# Nanobody variants against a Cupin 2 conserved barrel domain protein

Target, Cupin 2 conserved barrel domain protein: MSDTPNPLDLMVVAPNNTKVLCENERVRVLEFQAKAGDHIGLHEHPEMVVYVLQRGRRSFTDEDGTVTVSDPEVGTAFIRTGRTVHTEEVLEDFRGLLIEFKG

Starting nanobody (numbered sequentially): EVQLLESGGGEVQPGGSLRLSCAASGFTLSKSIMSWYRQAPGKQREWVSVITPKGGTSYAESVKGRFTISRDNAKNTLYLQMSSLRAEDTAVYYCAKSKGTTPYYVYLYWGQGTLVTVKP

Predicted structure:
């Protein structure tokens, strides 16, 4: 038996858009950076806090087909409660921190 | 017991197509997160594609637009349709079943693999 990275992990699906800033057994902090026109394939997140470093409009589509548009201002922090599974269309360049909770 | 049996590999010319199959037994394929991986000579095994129970899919950038993951639930079989094949696609291809889901790591059940060779 071996532990394999989750094939729905954002770092597996979009390795060129993510960088691990720090990590321990309780939390992983990613820097996410994307350009207008990027498509991020289906991926999942645990519960997390998002902190916006560079404002950019993004469109998310969950597995039920529900579309949500996000365009928060620089310096906004918000919580995505619970597990999220979606695709992502980056409409304007975006950069943020994803503070993911492991448990 | 979980078993995964890949087939459909072989030699193909550049630009050609192959369809890989993965016959599953010991579990209901459509209720699991299923993946394809590949391992080229001298390289680490790399993720290729995933399909979820709801039918959502995702692909590695290197295969996007050329490969399609699908399944036939009545046959309990996973497929990888490969087209526009290139020399860098030469690898042993593995079917994988996830056991449980965490945000970061999963246990995978693996098949024995099927060799795809893209001729020069």
């Amino acid at each position: 038996m071996s532990d394999t990275p989750n094939p729905l992990d954002l770092m597996v699906v979009a390795p060129n858009n993510t960088k691990v800033l720090c990590e321990n057994e309780r939390v992983r902090v990613l820097e996410f950076q994307a350009k207008a026109g990027d498509h991020i394939g289906l991926h999942e997140h645990p519960e997390m806090v998002v902190y916006v470093l560079q404002r950019g409009r993004r469109s998310f589509t969950d597995e039920d087909g529900t579309v949500t548009v996000s365009d928060p201002e620089v310096g906004t922090a918000f919580i995505r409660t619970g597990r999220t599974v979606h695709t992502e269309e980056v409409l304007e360049d975006f950069r943020g921190l994803l503070i993911e909770f492991k448990g | 017991e979980v078993q995964l049996l890949e087939s459909g590999g072989g030699e193909v010319q550049p630009g050609g197509s192959l369809r890989l199959s993965c016959a599953a037994s010991g579990f209901t394929l459509s209720k699991s997160i299923m993946s394809w991986y590949r391992q080229a000579p001298g390289k680490q095994r790399e993720w290729v594609s995933v399909i979820t129970p709801k039918g959502g899919t995702s692909y590695a950038e290197s295969v996007k637009g050329r490969f399609t993951i699908s399944r036939d639930n009545a046959k309990n079989t996973l497929y990888l349709q490969m087209s526009s094949l290139r020399a860098e696609d030469t690898a042993v291809y593995y079917c994988a079943k996830s056991k449980g889901t965490t945000p970061y790591y999963v246990y995978l059940y693996w098949g024995q693999g099927t060799l795809v060779t893209v001729k020069p």

All structures and binding effects here are computed estimates that await confirmation by experiment.

## CDR1 and CDR2

What do I33R, V50Y and T52N do to the starting nanobody, our first template? Its Ile33 grazes target Leu8, Val50 rests on target Pro7 and Leu8, and Thr52 touches Leu8 and hydrogen-bonds to target Glu63.

Result: Predicted binding is much weaker, with no reliable pose. Larger side chains may crowd target Leu8.

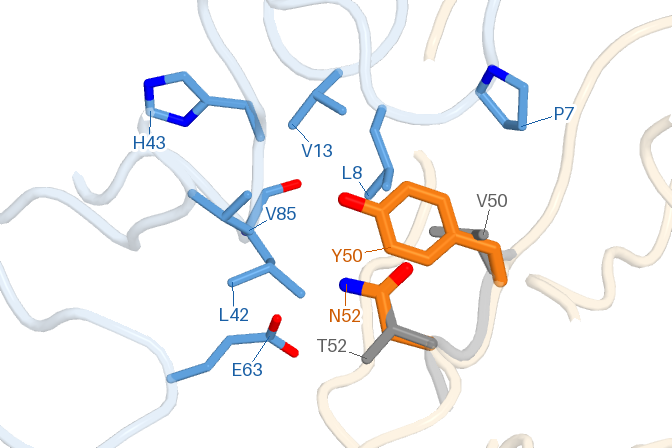
V50Y and T52N overlaid on the template pose near target Pro7, Leu8 and Glu63, with old side chains gray, new ones orange and target residues blue. Each close-up shows one of several predicted models, with close polar atoms joined by dashes; a bond that most other predictions lack is treated as absent in the text.

## CDR3 and the end of CDR2

What follows from T102G and Y107D? The backbone of binder Thr102 hydrogen-bonds to target Asn6, and Tyr107 lies against target Met1.

Result: Predicted affinity increases greatly, making this the template. Gly102 keeps the backbone bond, while Asp107 hydrogen-bonds to target Ser2 but approaches the like-charged target Asp3. Glycine may help the loop settle, though neither change is tested alone.

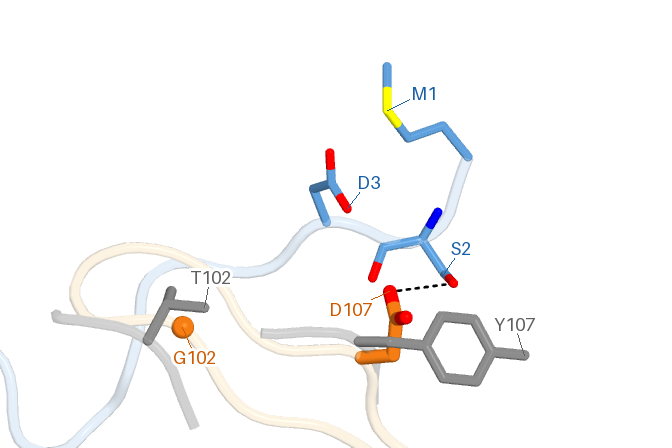
Y107D and T102G with target Met1, Ser2 and Asp3.

How do S58N, G100R and D107Y compare? Binder Ser58 touches target Val13, Gly41 and Leu42, hydrogen-bonding to the Leu42 backbone. Gly100 has no steady partner, and Asp107 bonds to target Ser2.

Result: Predicted binding is stronger, and this design becomes the template. Asn58 keeps only the hydrogen bond, and Tyr107 grazes target Asp3. Arg100 forms a salt bridge with target Glu44 and lies against the like-charged target Arg83. The bridge may help, as may removing an acid near Asp3.

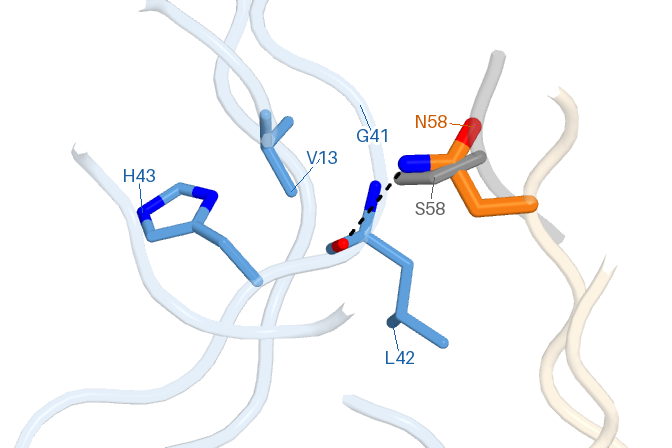
S58N beside target Val13, Gly41 and Leu42.

What happens with V106S and L108D? Binder Val106 touches target Thr4 and Asn6, pairing backbones with Thr4, which binder Leu108 also contacts.

Result: The design is predicted to bind far worse and cannot be placed confidently. Losing nonpolar contact with the target's N-terminal segment is a plausible cause.

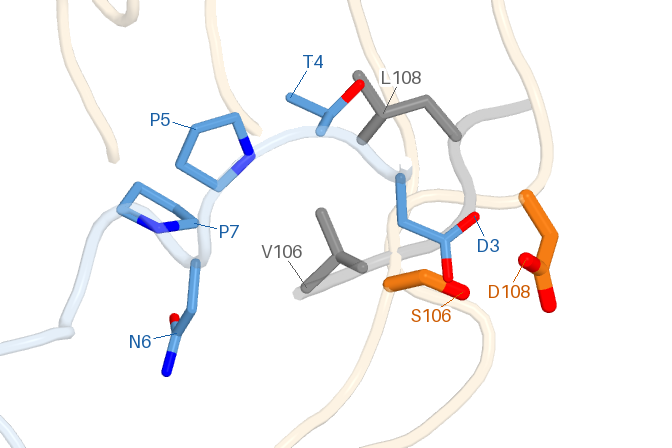
V106S and L108D along target Asp3 through Pro7.

How does the template respond to L29V, P103V and Y105R? Its Leu29 has no lasting target contact. Pro103 touches target Pro46 and Lys102 and bonds through its backbone to target Asn6, while Tyr105 covers target Asp3, Thr4 and Pro5.

Result: Predicted binding is reduced. Arg105 gains a salt bridge with target Asp3, but Val103 loses the Asn6 bond, and binder Tyr37 leaves target Thr4. Proline's rigid ring may help shape the loop.

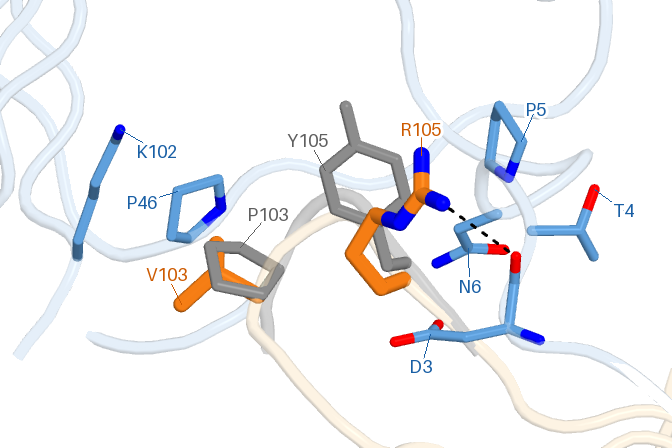
Y105R and P103V with target Asp3, Pro46 and Lys102.

What about R100Y, Y105G and V106L? Binder Arg100 pairs with target Glu44, while Tyr105 and Val106 line target Asp3 through Asn6.

Result: Predicted affinity decreases sharply, and no dependable pose emerges. Removing both a charge partner and an aromatic surface probably costs too much.

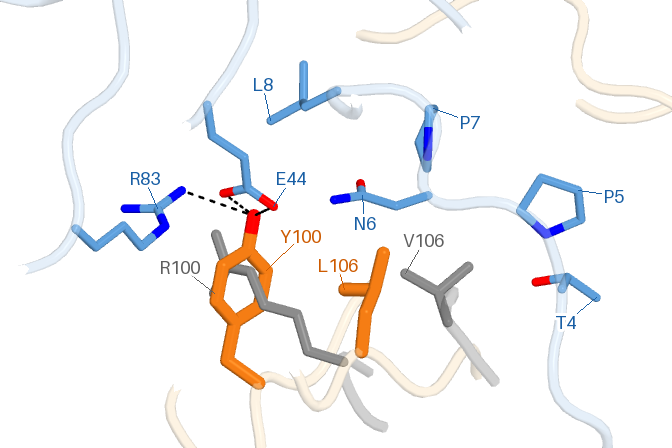
V106L and R100Y near target Thr4, Asn6, Glu44 and Arg83.

## Around target Leu8

What is the effect of I33P and T52P? Binder Ile33 skims target Leu8, and Thr52 hydrogen-bonds to target Glu63.

Result: Predicted binding is far weaker, with placement uncertain. Proline lacks threonine's hydroxyl and may distort the backbone at either site.

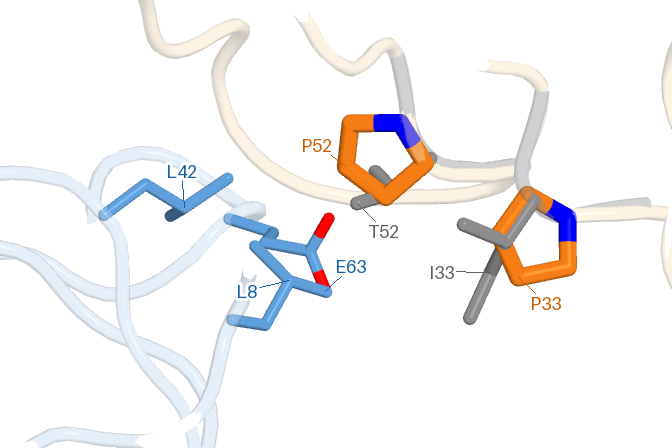
T52P and I33P overlaid on the template pose near target Leu8, Leu42 and Glu63.

## The CDR3 tip

How do P103W and Y104K fare? Binder Pro103 meets target Pro46 and Lys102. Tyr104 rests against target Arg28, Pro46, Glu100 and Lys102, hydrogen-bonding to Glu100.

Result: The pair is expected to reduce affinity greatly. Trp103 spreads over that patch, while Lys104 forms a salt bridge with target Glu23 but loses the Glu100 bond. Repulsion from target Arg28 and Lys102 may add to the cost.

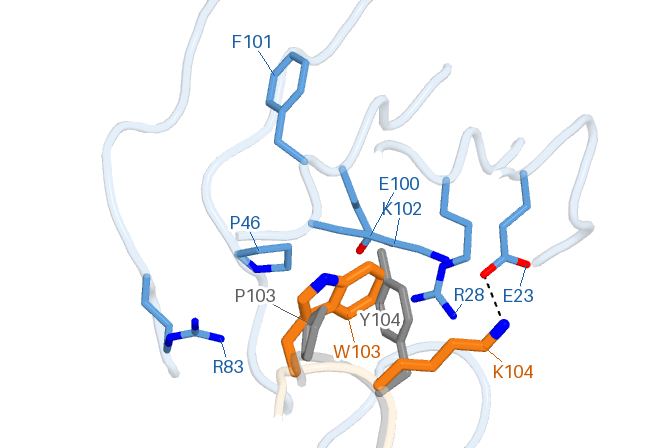
Y104K and P103W among target Glu23, Arg28, Glu100 and Lys102.

And P103L with Y104N, replacing the same proline and tyrosine beside target Pro46 and Lys102?

Result: Predicted binding is again much weaker. Leu103 retains only target Lys102. Asn104 keeps its backbone bond to target Asn6 and touches target Asp9, but abandons the tyrosine's patch. With no charge added, the missing rings are a likely explanation.

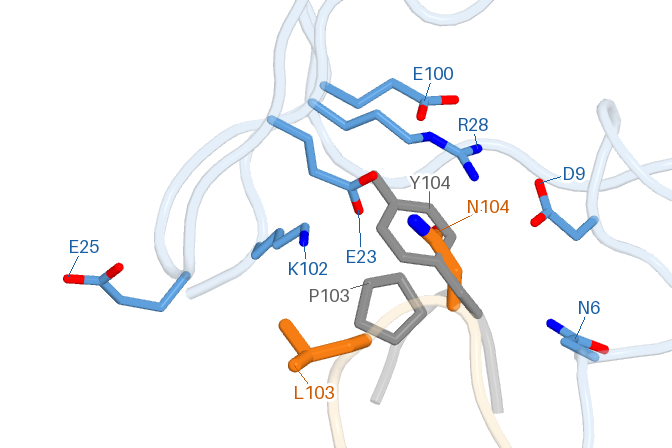
Y104N and P103L with target Asn6, Asp9 and Lys102.

## CDR2 and CDR3

What do K54L and G56R bring? Binder Lys54 touches target Glu63 and forms a salt bridge with target Asp64. Gly56 brushes target Leu42 and Glu63.

Result: This design is predicted to bind worse. Arg56 settles against target Leu42 and Glu63 and bonds to the target Asp62 backbone. Losing the Asp64 bridge and binder Asn58's bond to Leu42 may outweigh those gains.

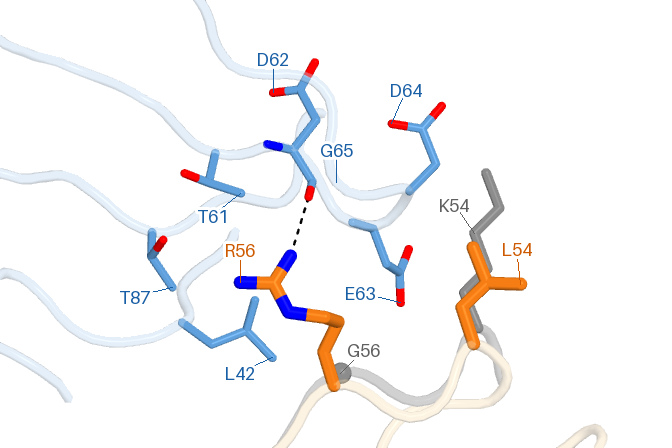
G56R and K54L near target Leu42, Asp62, Glu63 and Asp64.

Where do Y104M and Y107A lead? Binder Tyr104 occupies the patch around target Arg28 and Glu100, whereas Tyr107 only skims target Asp3.

Result: Predicted binding is greatly reduced, without a trustworthy pose. Tyr104 has more to lose, so its replacement is the likelier cause.

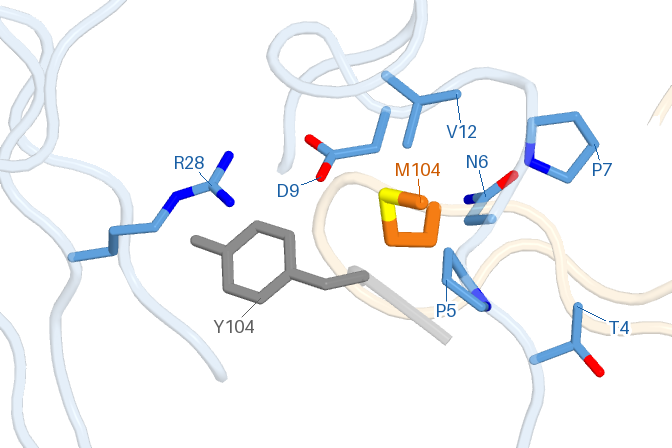
Y104M overlaid on the template pose near target Asn6, Asp9 and Arg28.

What if G56D, T101K and Y107M are combined? Binder Gly56 lightly contacts target Leu42 and Glu63, while Thr101 and Tyr107 graze target Asp3.

Result: Predicted affinity decreases steeply, leaving no convincing pose. The faint original contacts do not explain this, although Asp56 might repel target Glu63.

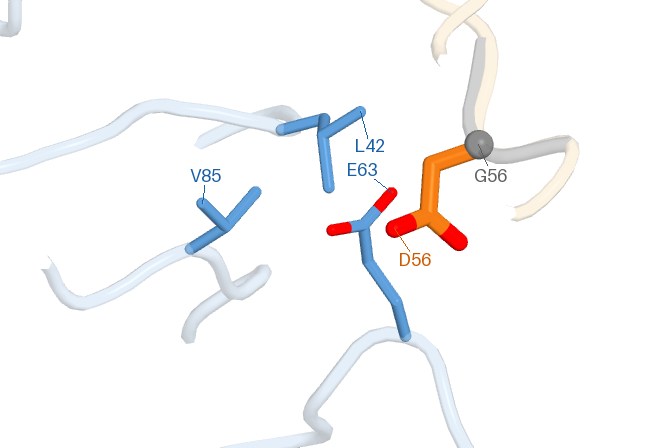
G56D overlaid on the template pose beside target Leu42, Glu63 and Val85.

## Along the target's N-terminal segment

How do S98L and L108S perform? Binder Ser98 has no steady partner, and Leu108 leans on target Thr4.

Result: Predicted binding is improved, and both changes enter the template. Leu98 now meets target Pro7, while contact with target Thr4 thins at binder positions 37, 106 and 108. The nonpolar fit between leucine and proline plausibly more than compensates.

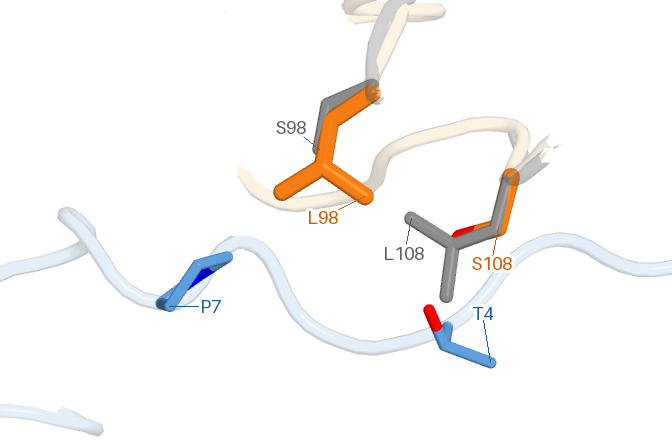
L108S and S98L with target Thr4 and Pro7.

What comes of I33Y, V106H and Y107H? Binder Ile33 and Tyr107 brush target Leu8 and Asp3, respectively. Val106 touches target Asn6 and pairs backbones with target Thr4.

Result: Predicted binding is weaker. Tyr33 gains hydrogen bonds to target Glu44 and Arg83, His106 keeps valine's contacts, and His107 bonds to target Asp3. Binder Thr101 loses its packing there, but the contacts do not clearly explain the decline.

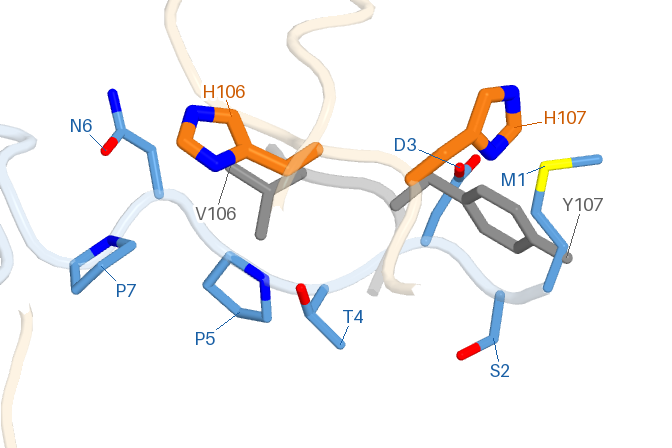
V106H and Y107H along target Met1 through Pro7.

What do L98I and V106I do, where binder Leu98 contacts target Pro7 and Val106 contacts target Asn6?

Result: They are expected to reduce affinity markedly. Both isoleucines keep those partners, but binder Val50 shifts from target Pro7 to Leu8, and binder Thr101 loses a hydrogen bond to target Asp3. Altered shape may disturb the fit, though the size of the drop remains unexplained.

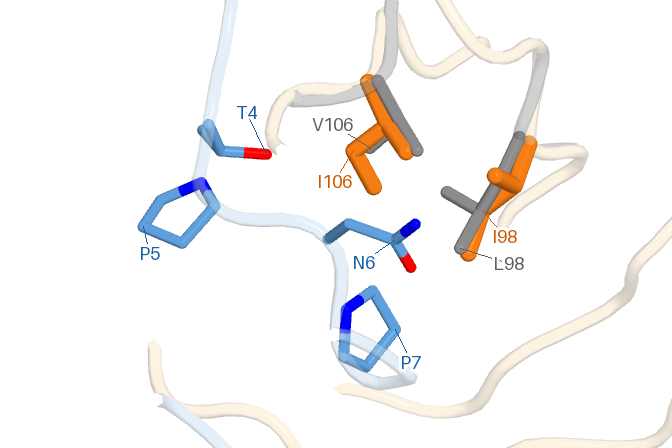
V106I and L98I beside target Thr4 through Pro7.

## Across the binding loops

How about T57E with Y104V? Binder Thr57 skims target Leu42, and Tyr104 contacts target Arg28, Glu100 and Lys102.

Result: Predicted binding is much reduced. Glu57 adds no contact. Val104 keeps target Arg28 and the backbone bond to target Asn6, but seems too short to reach Glu100 and Lys102. Binder Thr101 also lets go of target Asp3.

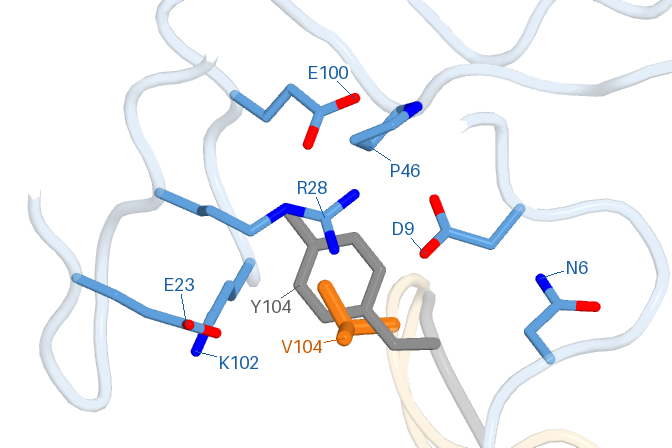
Y104V among target Asn6, Arg28, Glu100 and Lys102.

What follows from T101N, Y105T and V106Q? Binder Thr101 hydrogen-bonds to target Asp3, Tyr105 covers target Thr4 and Pro5, and Val106 meets target Asn6.

Result: The design is predicted to bind much worse. Gln106 adds a bond to the target Pro5 backbone and touches target Pro7, but Asn101 and Thr105 make only glancing contact. Those losses probably dominate.

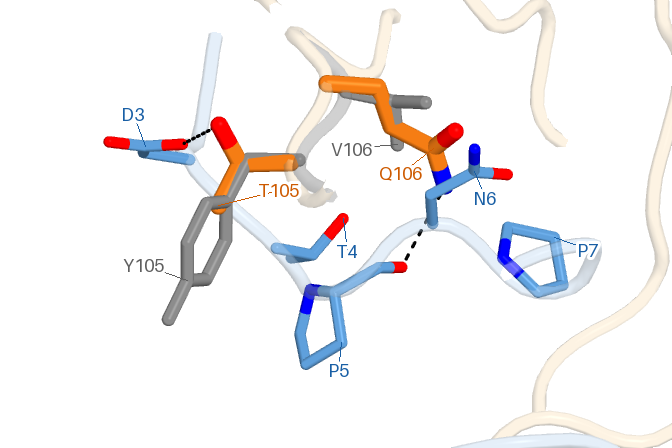
V106Q and Y105T along target Asp3 through Pro7.

How do R100K and S108D compare with the template? Binder Arg100 engages target Glu44 and Arg83, and Ser108 grazes target Thr4.

Result: Predicted affinity decreases greatly, and the pose is unresolved. Lysine may not reproduce arginine's reach and flat end group, or aspartate may be unwelcome at 108, as the L108D design also suggests.

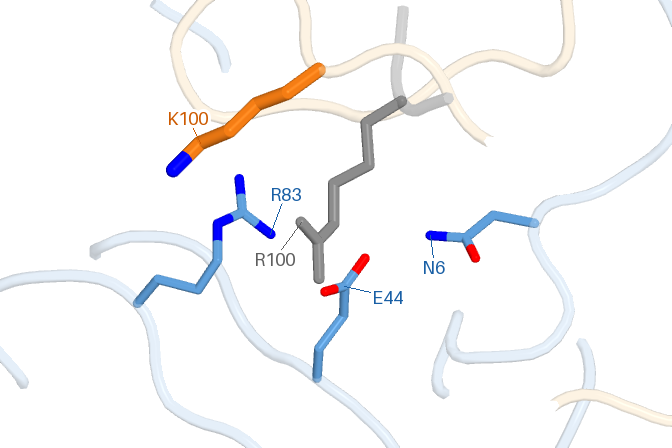
R100K near target Asn6, Glu44 and Arg83.

What happens with T52Y, P103E and V106H? Binder Thr52 contacts target Leu8 and Glu63, Pro103 meets target Pro46 and Lys102, and Val106 lies against target Asn6.

Result: Predicted binding is far weaker, with no reliable placement. Crowding at 52 or a looser CDR3 could contribute, but the changes cannot be separated.

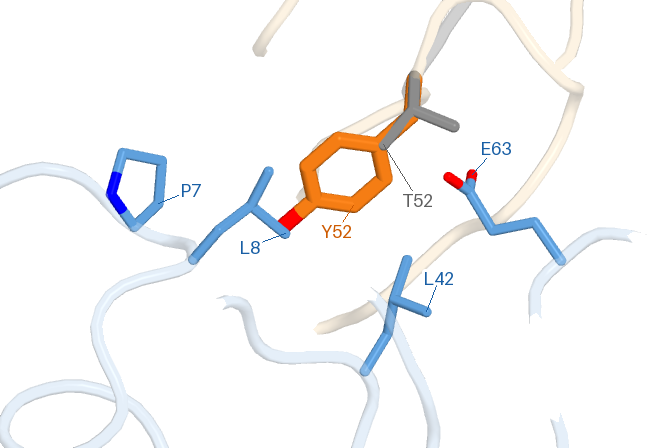
T52Y overlaid on the template pose near target Pro7, Leu8, Leu42 and Glu63.

## The whole interface

The best design overall carries S58N, S98L, G100R, T102G and L108S, and is predicted to bind far better than the starting nanobody.

Its sequence: EVQLLESGGGEVQPGGSLRLSCAASGFTLSKSIMSWYRQAPGKQREWVSVITPKGGTNYAESVKGRFTISRDNAKNTLYLQMSSLRAEDTAVYYCAKLKRTGPYYVYSYWGQGTLVTVKP

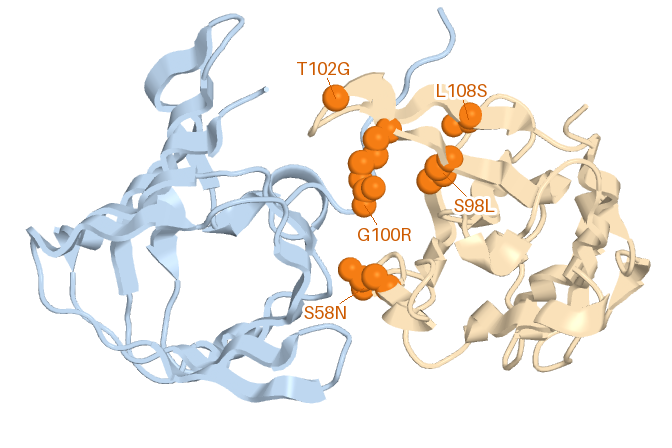
The final complex, with the target pale blue, the binder pale orange and side chains that differ from the start as orange spheres.

The predictions favor a CDR3 that follows the target's N-terminal segment, with binder Pro103, Tyr104 and Val106 making backbone hydrogen bonds to target Asn6 or Thr4. Tyrosine is preferred at 104, against target Arg28, Glu100 and Lys102, and at 105, over target Thr4 and Pro5. The favored loop also has glycine at 102, leucine at 98 against target Pro7, arginine at 100 facing target Glu44, and threonine at 101 bonding to target Asp3.

Outside CDR3, the best model places the binder's nonpolar Trp47 and Val50 on target Pro7. Its polar Thr52, Lys54 and Asn58 face target Glu63, Asp64 and the Leu42 backbone, respectively.

The predictions disfavor replacing binder Thr52, Arg100 or Pro103 through Val106, and putting aspartate at 108, although every such change comes bundled with others. They also argue against trading established contacts for an extra salt bridge or hydrogen bond.